# Reshaping a nanobody against a RelE/ParE family toxin

The target was a type II toxin-antitoxin system RelE/ParE family toxin from Erysipelotrichales.

Target sequence: MDLNYRILYTDSAIDDLDKILSYLSGYKNPFILIKLKHDIDENLERIRLHPKSHPVILKRHQYEYRKLIICHYIFVYFVDSANKEITIFRIFHELEDYQNRLGTTNDY

Starting nanobody, numbered sequentially along its chain: QLQLVESGGGLVQAGGSMRLSCAASGSFSKYRYGWHRQAPGKQRELVAAIVLIVTSYDDSVKGRFTISRDNTKNTVYLQMNSLKVEDTAVYYCARSRGSGGRPDYWGQGTQVTVSS

This is the structural model for those sequences.
């Protein structure tokens, strides 16, 4: 495993995360966001070390899209080994029909 | 019109601390911000990045550097502790958006010099 992988986000993934954070900020419990940040940071560090350790859920064009579960959220990502990049493609709530939703996201 | 303005650099002794600031004009909250550095004769390298609340670090600075942001001041910070001579570089703030996450705006840079 190469330890130099960068974590990148698509525009859609940034919007997905922003909506999640905006929703959670409406609760009057500051630990929700603190715990989510901690869990995201920890899990993203783990996939930097082991980029292909999570199951592929979709193959499309040249990419294998993998599922990483963090709290109640599904982080869909793919790995570009040549450029040593991990791209967070989309973030869904665990109850969403994310496989249908992946079909409507802009191609990679 | 986005502008990124770095400040806080200077001379510091090894083992010391320094905090860099990057003030952004324009839209701030949804972008990925990174601190990059370029030492003499070397390529510019990403040191730390933040998107929303999520942070990441190059292995060479992990545990010593902390990136943070203050959305009320439209500012990104890099707190650098336990500085080493090899941290000597020009530090640049950069913003990214779009696929690939490559920077689309750069600051002018601020010099950090760590003396032994």
């Amino acid at each position: 495993m190469d330890l130099n992988y960068r974590i990148l986000y698509t525009d859609s993934a940034i919007d997905d995360l922003d909506k999640i954070l905006s929703y959670l900020s409406g609760y009057k419990n500051p630990f929700i966001l603190i715990k989510l940040k901690h869990d995201i940071d920890e899990n993203l560090e783990r996939i930097r070390l082991h980029p292909k350790s999570h199951p592929v859920i979709l193959k499309r064009h040249q990419y294998e899209y993998r599922k990483l579960i963090i709290c109640h959220y599904i982080f869909v990502y793919f790995v570009d080994s040549a450029n040593k990049e991990i791209t967070i493609f989309r973030i869904f709530h665990e109850l969403e029909d994310y496989q249908n939703r992946l079909g409507t996201t802009n191609d990679y | 019109q986005l502008q990124l303005v770095e400040s806080g650099g200077g001379l510091v002794q090894a083992g010391g601390s320094m905090r860099l600031s990057c003030a952004a004009s324009g839209s701030f909250s949804k972008y990925r911000y990174g601190w990059h550095r370029q030492a003499p004769g070397k390529q510019r390298e990403l040191v730390a990045a933040i998107v929303l609340i999520v942070t990441s670090y190059d292995d060479s600075v992990k545990g010593r550097f902390t990136i943070s942001r203050d959305n009320t001041k439209n500012t990104v910070y890099l707190q650098m502790n336990s500085l080493k001579v090899e941290d000597t570089a020009v530090y640049y703030c950069a913003r990214s958006r779009g696929s690939g996450g490559r920077p689309d705006y750069w600051g002018q840079g601020t010099q950090v010099t760590v003396s032994s």

All structures and outcomes described here were computed predictions, and none was measured in an experiment.

## CDR1 and the helical face

The first candidate made two swaps in the nanobody, Lys30 to Trp in CDR1 and Val54 to Phe in CDR2. Lys30 had formed salt bridges with the target's Asp15 and Asp18, while Val54 rested against the target's Ile40. The result was a far poorer predicted binder than the starting design, which remained the parent sequence. It could not be placed reliably on the target. Losing a positive charge beside acidic residues and adding bulky rings were both plausible causes.

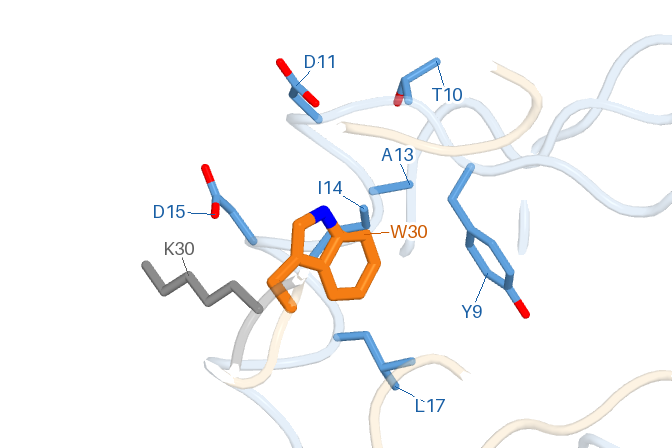
Lys30 to Trp, overlaid on the earlier pose near target Asp11, Ile14 and Asp15, with the old side chain gray, the new one orange and target residues blue. Here and below, any dashes link polar atoms that lie close in one sampled model; the text follows the consensus of the predictions, so the two can differ.

Next came Arg32 to Glu in CDR1, where the arginine had only grazed the target's Ile7. This candidate was a better predicted binder and became the parent sequence. Glu32 made the same faint contact, so the contacts alone did not explain the gain. The target's Arg6 lay nearby, however, and probably favored a negative neighbor over a positive one.

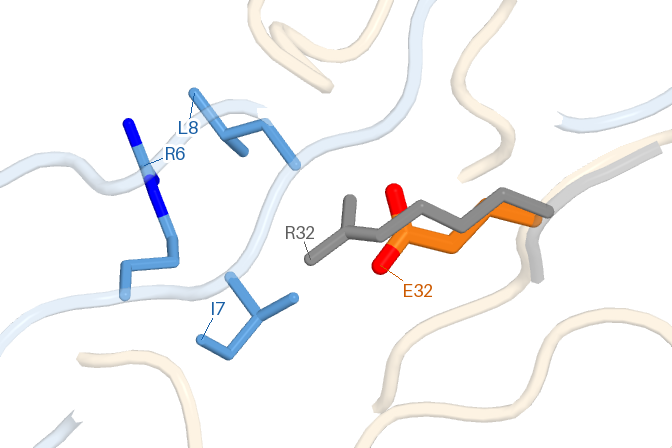
Arg32 to Glu beside target Arg6, Ile7 and Leu8.

## Around the target's N-terminal strand

Gly100 to Trp changed a CDR3 residue that had lightly touched the target's Arg6 and Leu8. The swap gave a poorer predicted binder. Trp100 settled against target Leu8, but the binder's Thr55 lost its backbone hydrogen bond to target Asp41. Making room for the ring may have disturbed CDR2, so that a local gain carried a cost elsewhere.

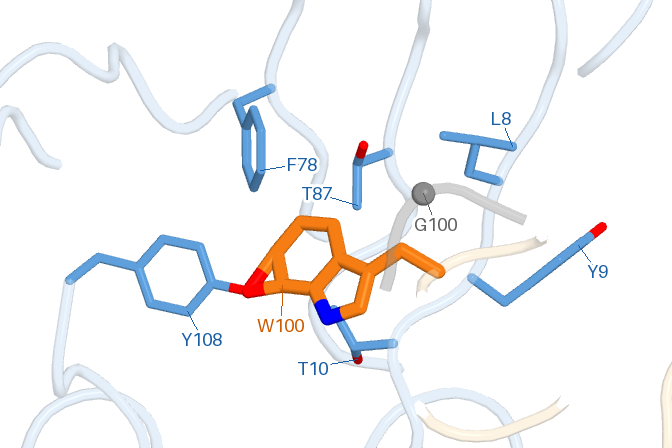
Gly100 to Trp near target Leu8, Phe78 and Thr87.

In CDR2, Asp58 to Ser removed a carboxylate that had pressed against the target's similarly charged Asp2. As a predicted binder, the candidate was about level with the parent sequence, and the swap was not kept. Ser58 had no lasting target contact. The binder's Glu32 gained a salt bridge to target Arg6, while its Lys30 lost packing against target Asp18. These changes may have offset one another.

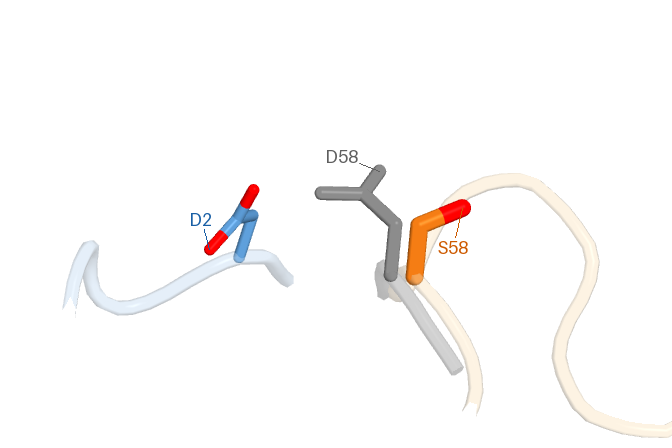
Asp58 to Ser beside target Asp2.

Gly100 to Tyr and Gly101 to Ala were tried together. Both glycines had skimmed the target's Leu8, and Gly100 also its Arg6. This was a far poorer predicted binder. The new side chains made only glancing contacts, Tyr100 with target Leu8, Glu85 and Thr87, and Ala101 with target Arg6 and Leu8. The nanobody shifted, and its Thr55 again lost the backbone bond to target Asp41. Extra bulk or reduced backbone freedom could have been responsible.

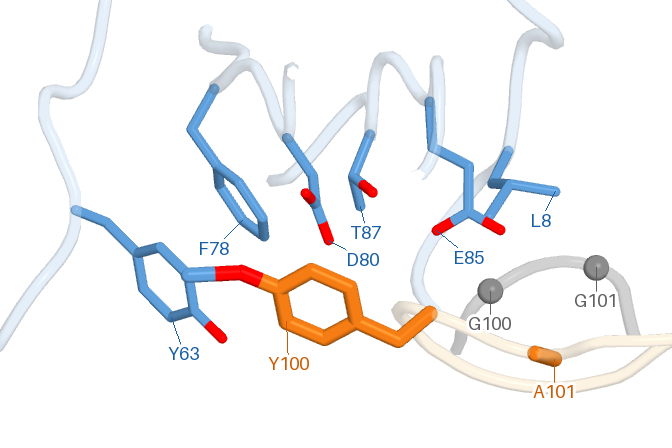
Gly100 to Tyr and Gly101 to Ala near target Leu8, Glu85 and Thr87.

## Where the strand meets the helices

Another candidate combined Leu52 to Arg with Gly101 to Asp. In CDR2, Leu52 had nestled against the target's Leu17, Asp18 and Leu21, while Gly101 just reached target Leu8. The pair produced a far poorer predicted binder, with no dependable binding position. Despite the nearby aspartate, a charged arginine probably suited this leucine-rich patch badly, although Asp101 may have contributed.

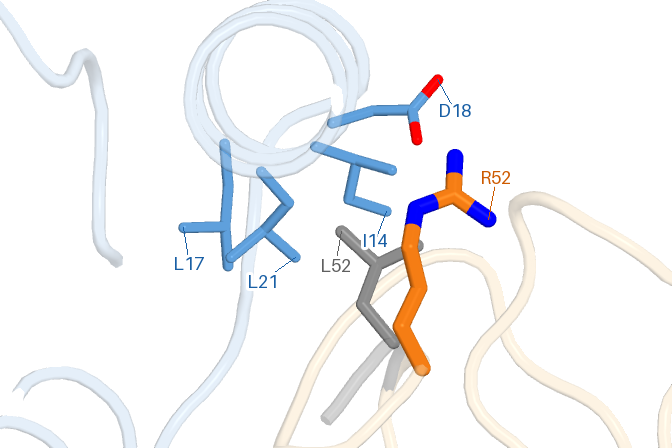
Leu52 to Arg, overlaid on the earlier pose beside target Ile14, Leu17, Asp18 and Leu21.

Ser56 to Thr in CDR2 came with Gly98 to Pro in CDR3. Ser56 had lacked a consistent partner, and Gly98 had brushed the target's Tyr9, Thr10 and Asp11. A far better predicted binder resulted, and both swaps joined Glu32 in the parent sequence.

Pro98 lay against target Tyr9 and Ile14 and formed a backbone-to-backbone hydrogen bond with Tyr9, whereas Thr56 only grazed target Arg48. The binder's Glu32 gained a salt bridge to target Arg6, and its Leu52 took over from Val51 against target Ile14. Proline restricts the backbone and offers a nonpolar ring, so it may have held CDR3 in a shape suited to the strand. The contacts pointed toward Pro98, but neither swap was tested alone.

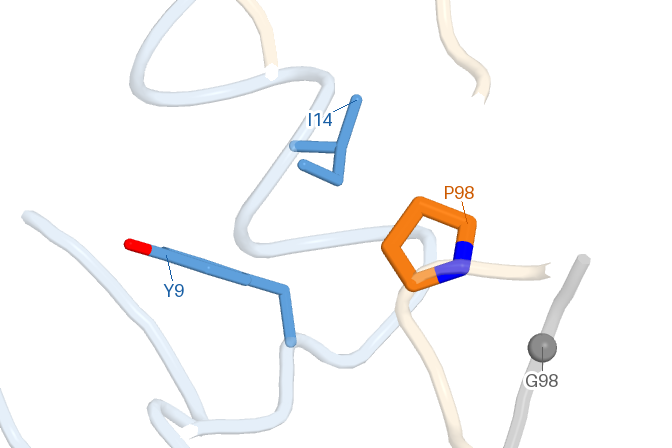
Gly98 to Pro beside target Tyr9 and Ile14, with the old binder overlaid on the new pose.

Lys30 to Tyr was then paired with Leu52 to Arg. Lys30 had touched target Ile14 and made salt bridges to Asp15 and Asp18, while Leu52 covered Ile14, Leu17, Asp18 and Leu21 on the same target helix. The candidate was a far poorer predicted binder, and no trustworthy pose emerged. It removed a positive charge from an acidic patch and put one on a mostly nonpolar patch, either of which could have hurt.

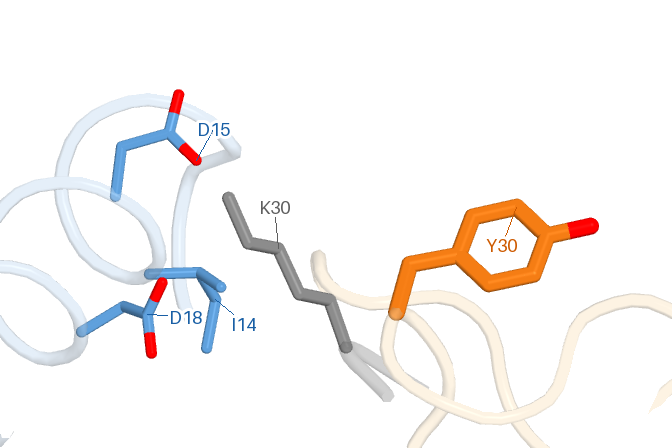
Lys30 to Tyr, overlaid on the earlier pose beside target Ile14, Asp15 and Asp18.

Val54 to Phe and Ser99 to Ala altered the residue resting on target Ile40 and one whose backbone bonded to that of target Tyr9. Together they made a poorer predicted binder. Phe54 reached target Leu17, Lys37 and Ile40, and Ala99 kept the backbone bond while contacting target Tyr9 and Ile14. The pose moved, giving the binder's Arg97 a salt bridge to target Asp11. However, Glu32 lost its bridge to target Arg6, Val51 its packing against target Tyr9, and Ile53 its backbone bond to target Lys37. The larger ring may have levered the nanobody out of position.

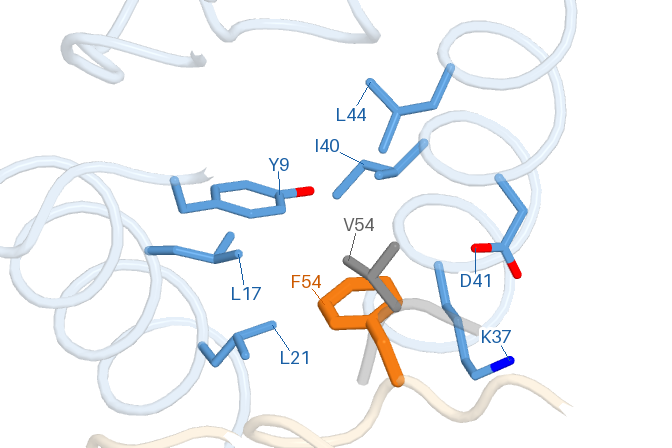
Val54 to Phe among target Leu17, Lys37 and Ile40.

Pro98 to Leu and Ser99 to Glu replaced the CDR3 residues bonded to the backbone of target Tyr9, including the ring that lay against target Tyr9 and Ile14. The outcome was a far poorer predicted binder whose placement was uncertain. Leucine would have loosened the loop, and glutamate may have been repelled by the target's nearby Asp11.

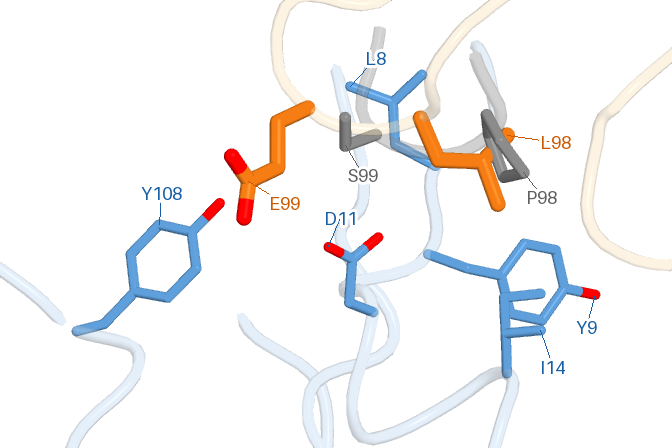
Pro98 to Leu and Ser99 to Glu near target Tyr9, Asp11 and Ile14.

## CDR2 and the hydrophobic patch

Val54 to Ala, on its own, shortened the side chain that met the target's Ile40. This candidate was a far poorer predicted binder. Ala54 held no persistent contact, and the nanobody changed position, suggesting that valine helped to seat CDR2 in this parent sequence.

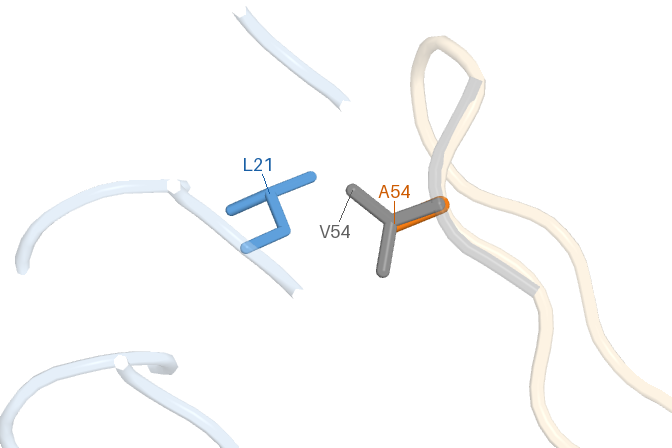
Val54 to Ala with target Leu21, the old binder overlaid on the new pose.

Leu52 to Trp was combined with Gly100 to Gln. Leu52 had lain against target Ile14, Leu17, Asp18 and Leu21, and Gly100 had skimmed target Arg6 and Leu8. The swaps yielded a far poorer predicted binder. Both new residues kept those partners, but the pose shifted. The binder's Lys30 lost its packing and salt bridge with target Asp18, and Glu32 its bridge with target Arg6. Tryptophan may have been too large to fit without displacing these charge pairs, though its effect was not isolated.

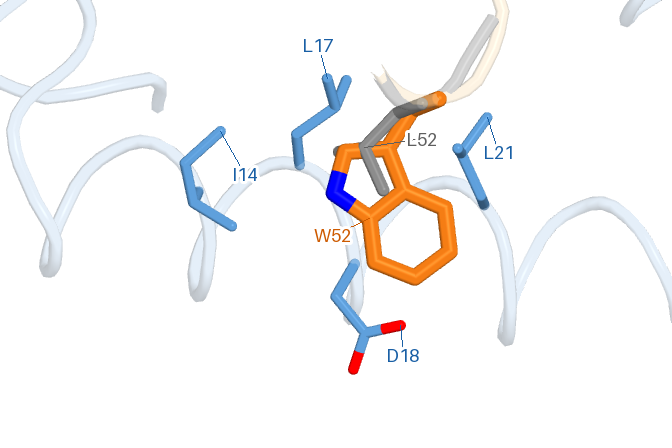
Leu52 to Trp against target Ile14, Leu17, Asp18 and Leu21.

Val54 to Tyr and Thr55 to Asn changed adjacent residues, the first touching target Ile40 and the second hydrogen-bonding to target Lys37 and Asp41. This gave a far poorer predicted binder without a well-defined position. Tyrosine may have crowded the site, and asparagine, although polar, may not have reproduced threonine's bonding geometry.

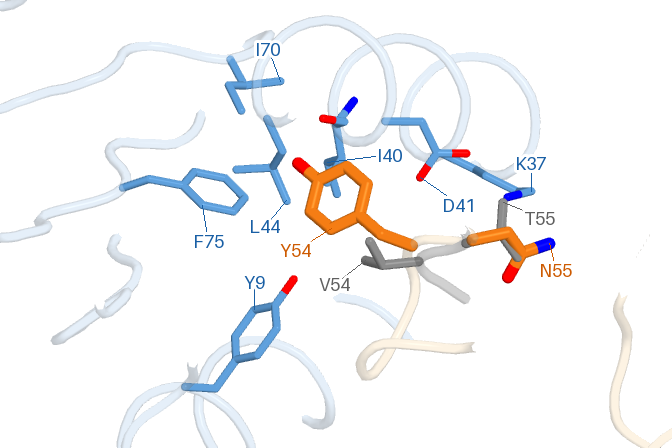
Val54 to Tyr and Thr55 to Asn, overlaid on the earlier pose near target Lys37, Ile40 and Asp41.

Leu52 to Trp was also tried with Ile53 to Val. Beside Leu52 and its patch around target Leu17, Ile53 had leaned on target Leu21 and Lys37 and made a backbone hydrogen bond to the latter. The candidate proved a far poorer predicted binder and could not be placed with confidence. Bulk at position 52 was again a suspect, but trimming Ile53 could also have removed useful packing.

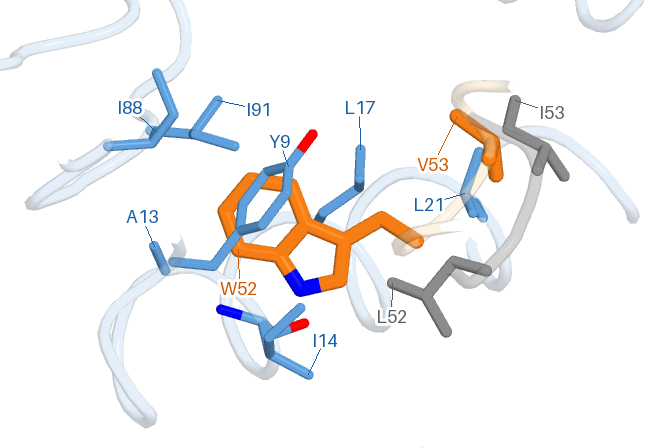
Leu52 to Trp and Ile53 to Val, overlaid on the earlier pose near target Ile14, Leu17 and Leu21.

## CDR2 and CDR3 across the site

Val51 to Pro in CDR2 accompanied Ser96 to Arg in CDR3. Val51 had sat against the target's Tyr9, and Ser96 had made slight contact with its Arg6. What emerged was a far poorer predicted binder with no reliable pose. Proline might have distorted CDR2, or the added arginine might have been repelled by target Arg6.

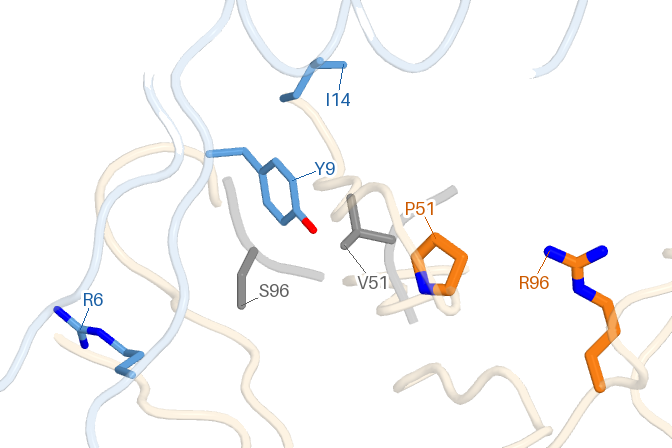
Val51 to Pro and Ser96 to Arg near target Arg6, Tyr9 and Ile14.

Val54 to Ala was next combined with Gly100 to Thr. Val54 had contacted target Ile40, and Gly100 had grazed target Arg6 and Leu8. This candidate was a better predicted binder, and both swaps entered the parent sequence.

Ala54 lightly touched target Tyr9, Ile40, Asp41 and Leu44, and Thr100 brushed target Leu8. Elsewhere in the binder, framework Leu46 came to rest on target Arg6 and Tyr57 gained a backbone hydrogen bond to target Arg48, while Thr55 lost its bond to target Lys37. Ala54 alone had done badly in the same parent sequence, so Thr100 made the difference when alanine was present, perhaps by letting the nanobody settle differently. Whether it would have helped alongside Val54 was not tested.

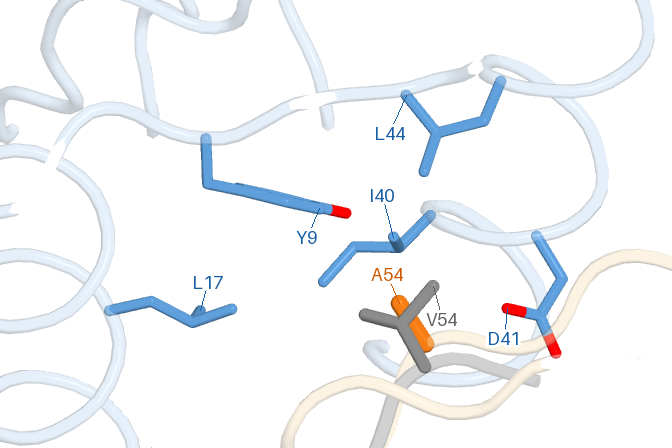
Val54 to Ala among target Tyr9, Ile40, Asp41 and Leu44.

Pro98 to Gly and Thr100 to Gly restored the original CDR3. Pro98 had engaged target Tyr9 and Ile14, and Thr100 had just reached target Leu8. The reversal made a far poorer predicted binder. Both glycines touched the target only faintly. The binder's Val51 regained target Ile14, but Ser99 lost its backbone bond to target Tyr9, Glu32 lost its bridge to target Arg6, and Lys62 approached the like-charged target Arg48. A more flexible loop probably paired less well with the strand, and Ala54 was also left without Thr100.

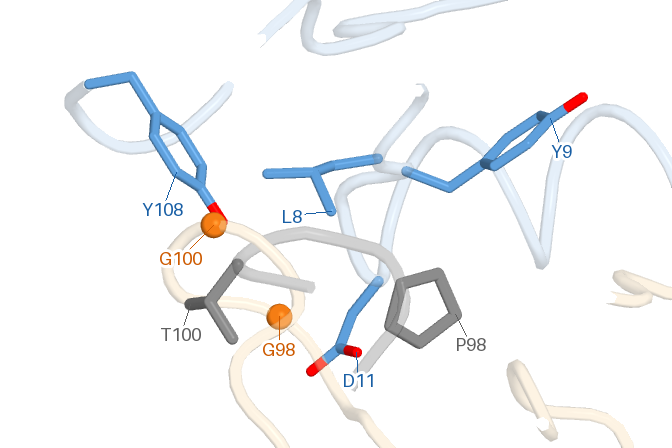
Pro98 to Gly and Thr100 to Gly near target Leu8, Tyr9 and Asp11, with the old binder overlaid on the new pose.

Leu52 to Phe was paired with Asp58 to Gln. Leu52 had rested on target Leu17, Asp18 and Leu21, while Asp58 had marginal contacts with target Met1 and Asn4. The candidate was a comparable predicted binder, and the parent sequence stayed. Phe52 kept leucine's partners and added target Ile14, while Gln58 grazed target Asp2. The patch apparently tolerated a nonpolar ring smaller than tryptophan's.

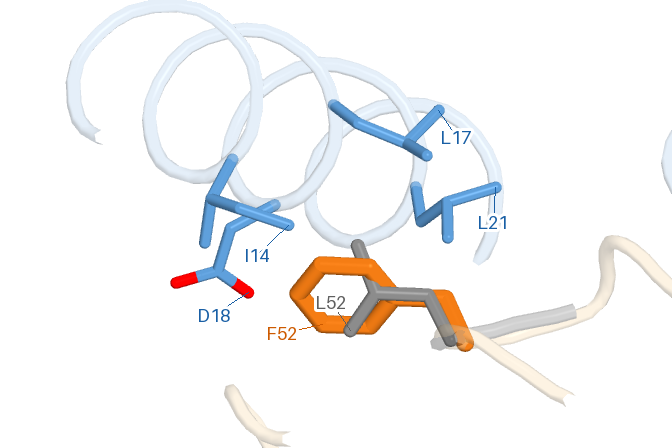
Leu52 to Phe against target Ile14, Leu17, Asp18 and Leu21.

## The whole interface

The best design overall carried Arg32 to Glu, Val54 to Ala, Ser56 to Thr, Gly98 to Pro and Gly100 to Thr. It was a far better predicted binder than the starting nanobody, with a confidently modelled interface.

Final sequence: QLQLVESGGGLVQAGGSMRLSCAASGSFSKYEYGWHRQAPGKQRELVAAIVLIATTYDDSVKGRFTISRDNTKNTVYLQMNSLKVEDTAVYYCARSRPSTGRPDYWGQGTQVTVSS

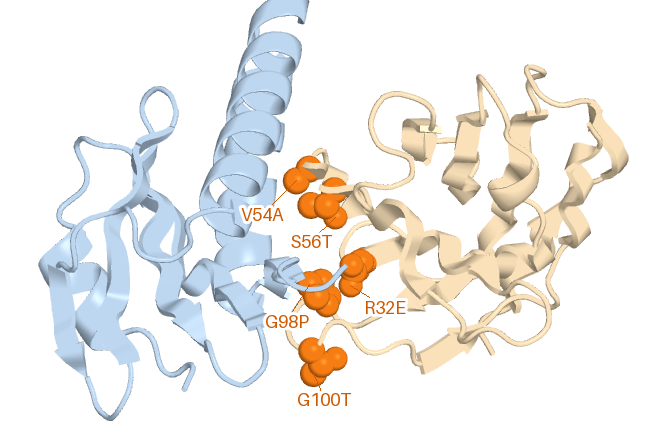
The final complex, with the target pale blue, the binder pale orange and side chains that differ from the start shown as orange spheres.

The predictions favored a nonpolar center flanked by matched charges. The binder's Val51, Leu52, Ile53 and Pro98 covered target Tyr9, Ile14, Leu17 and Leu21, with leucine or phenylalanine acceptable at position 52. Around them, Lys30 met target Asp15 and Asp18, Glu32 met target Arg6, and Lys62 met target Glu45. A small polar Thr55 bonded to target Asp41, while Pro98 and Ser99 paired with the backbone of target Tyr9. Position 54 did best with valine, or with alanine when Thr100 accompanied it.

The predictions disfavored aromatic residues at binder positions 30, 54 and 100, arginine or tryptophan at 52, and replacement of Pro98. Most of those swaps came in pairs, so their individual effects remained inferences. Added contact from a larger side chain did not improve predicted binding when it came with the loss of hydrogen bonds or salt bridges elsewhere.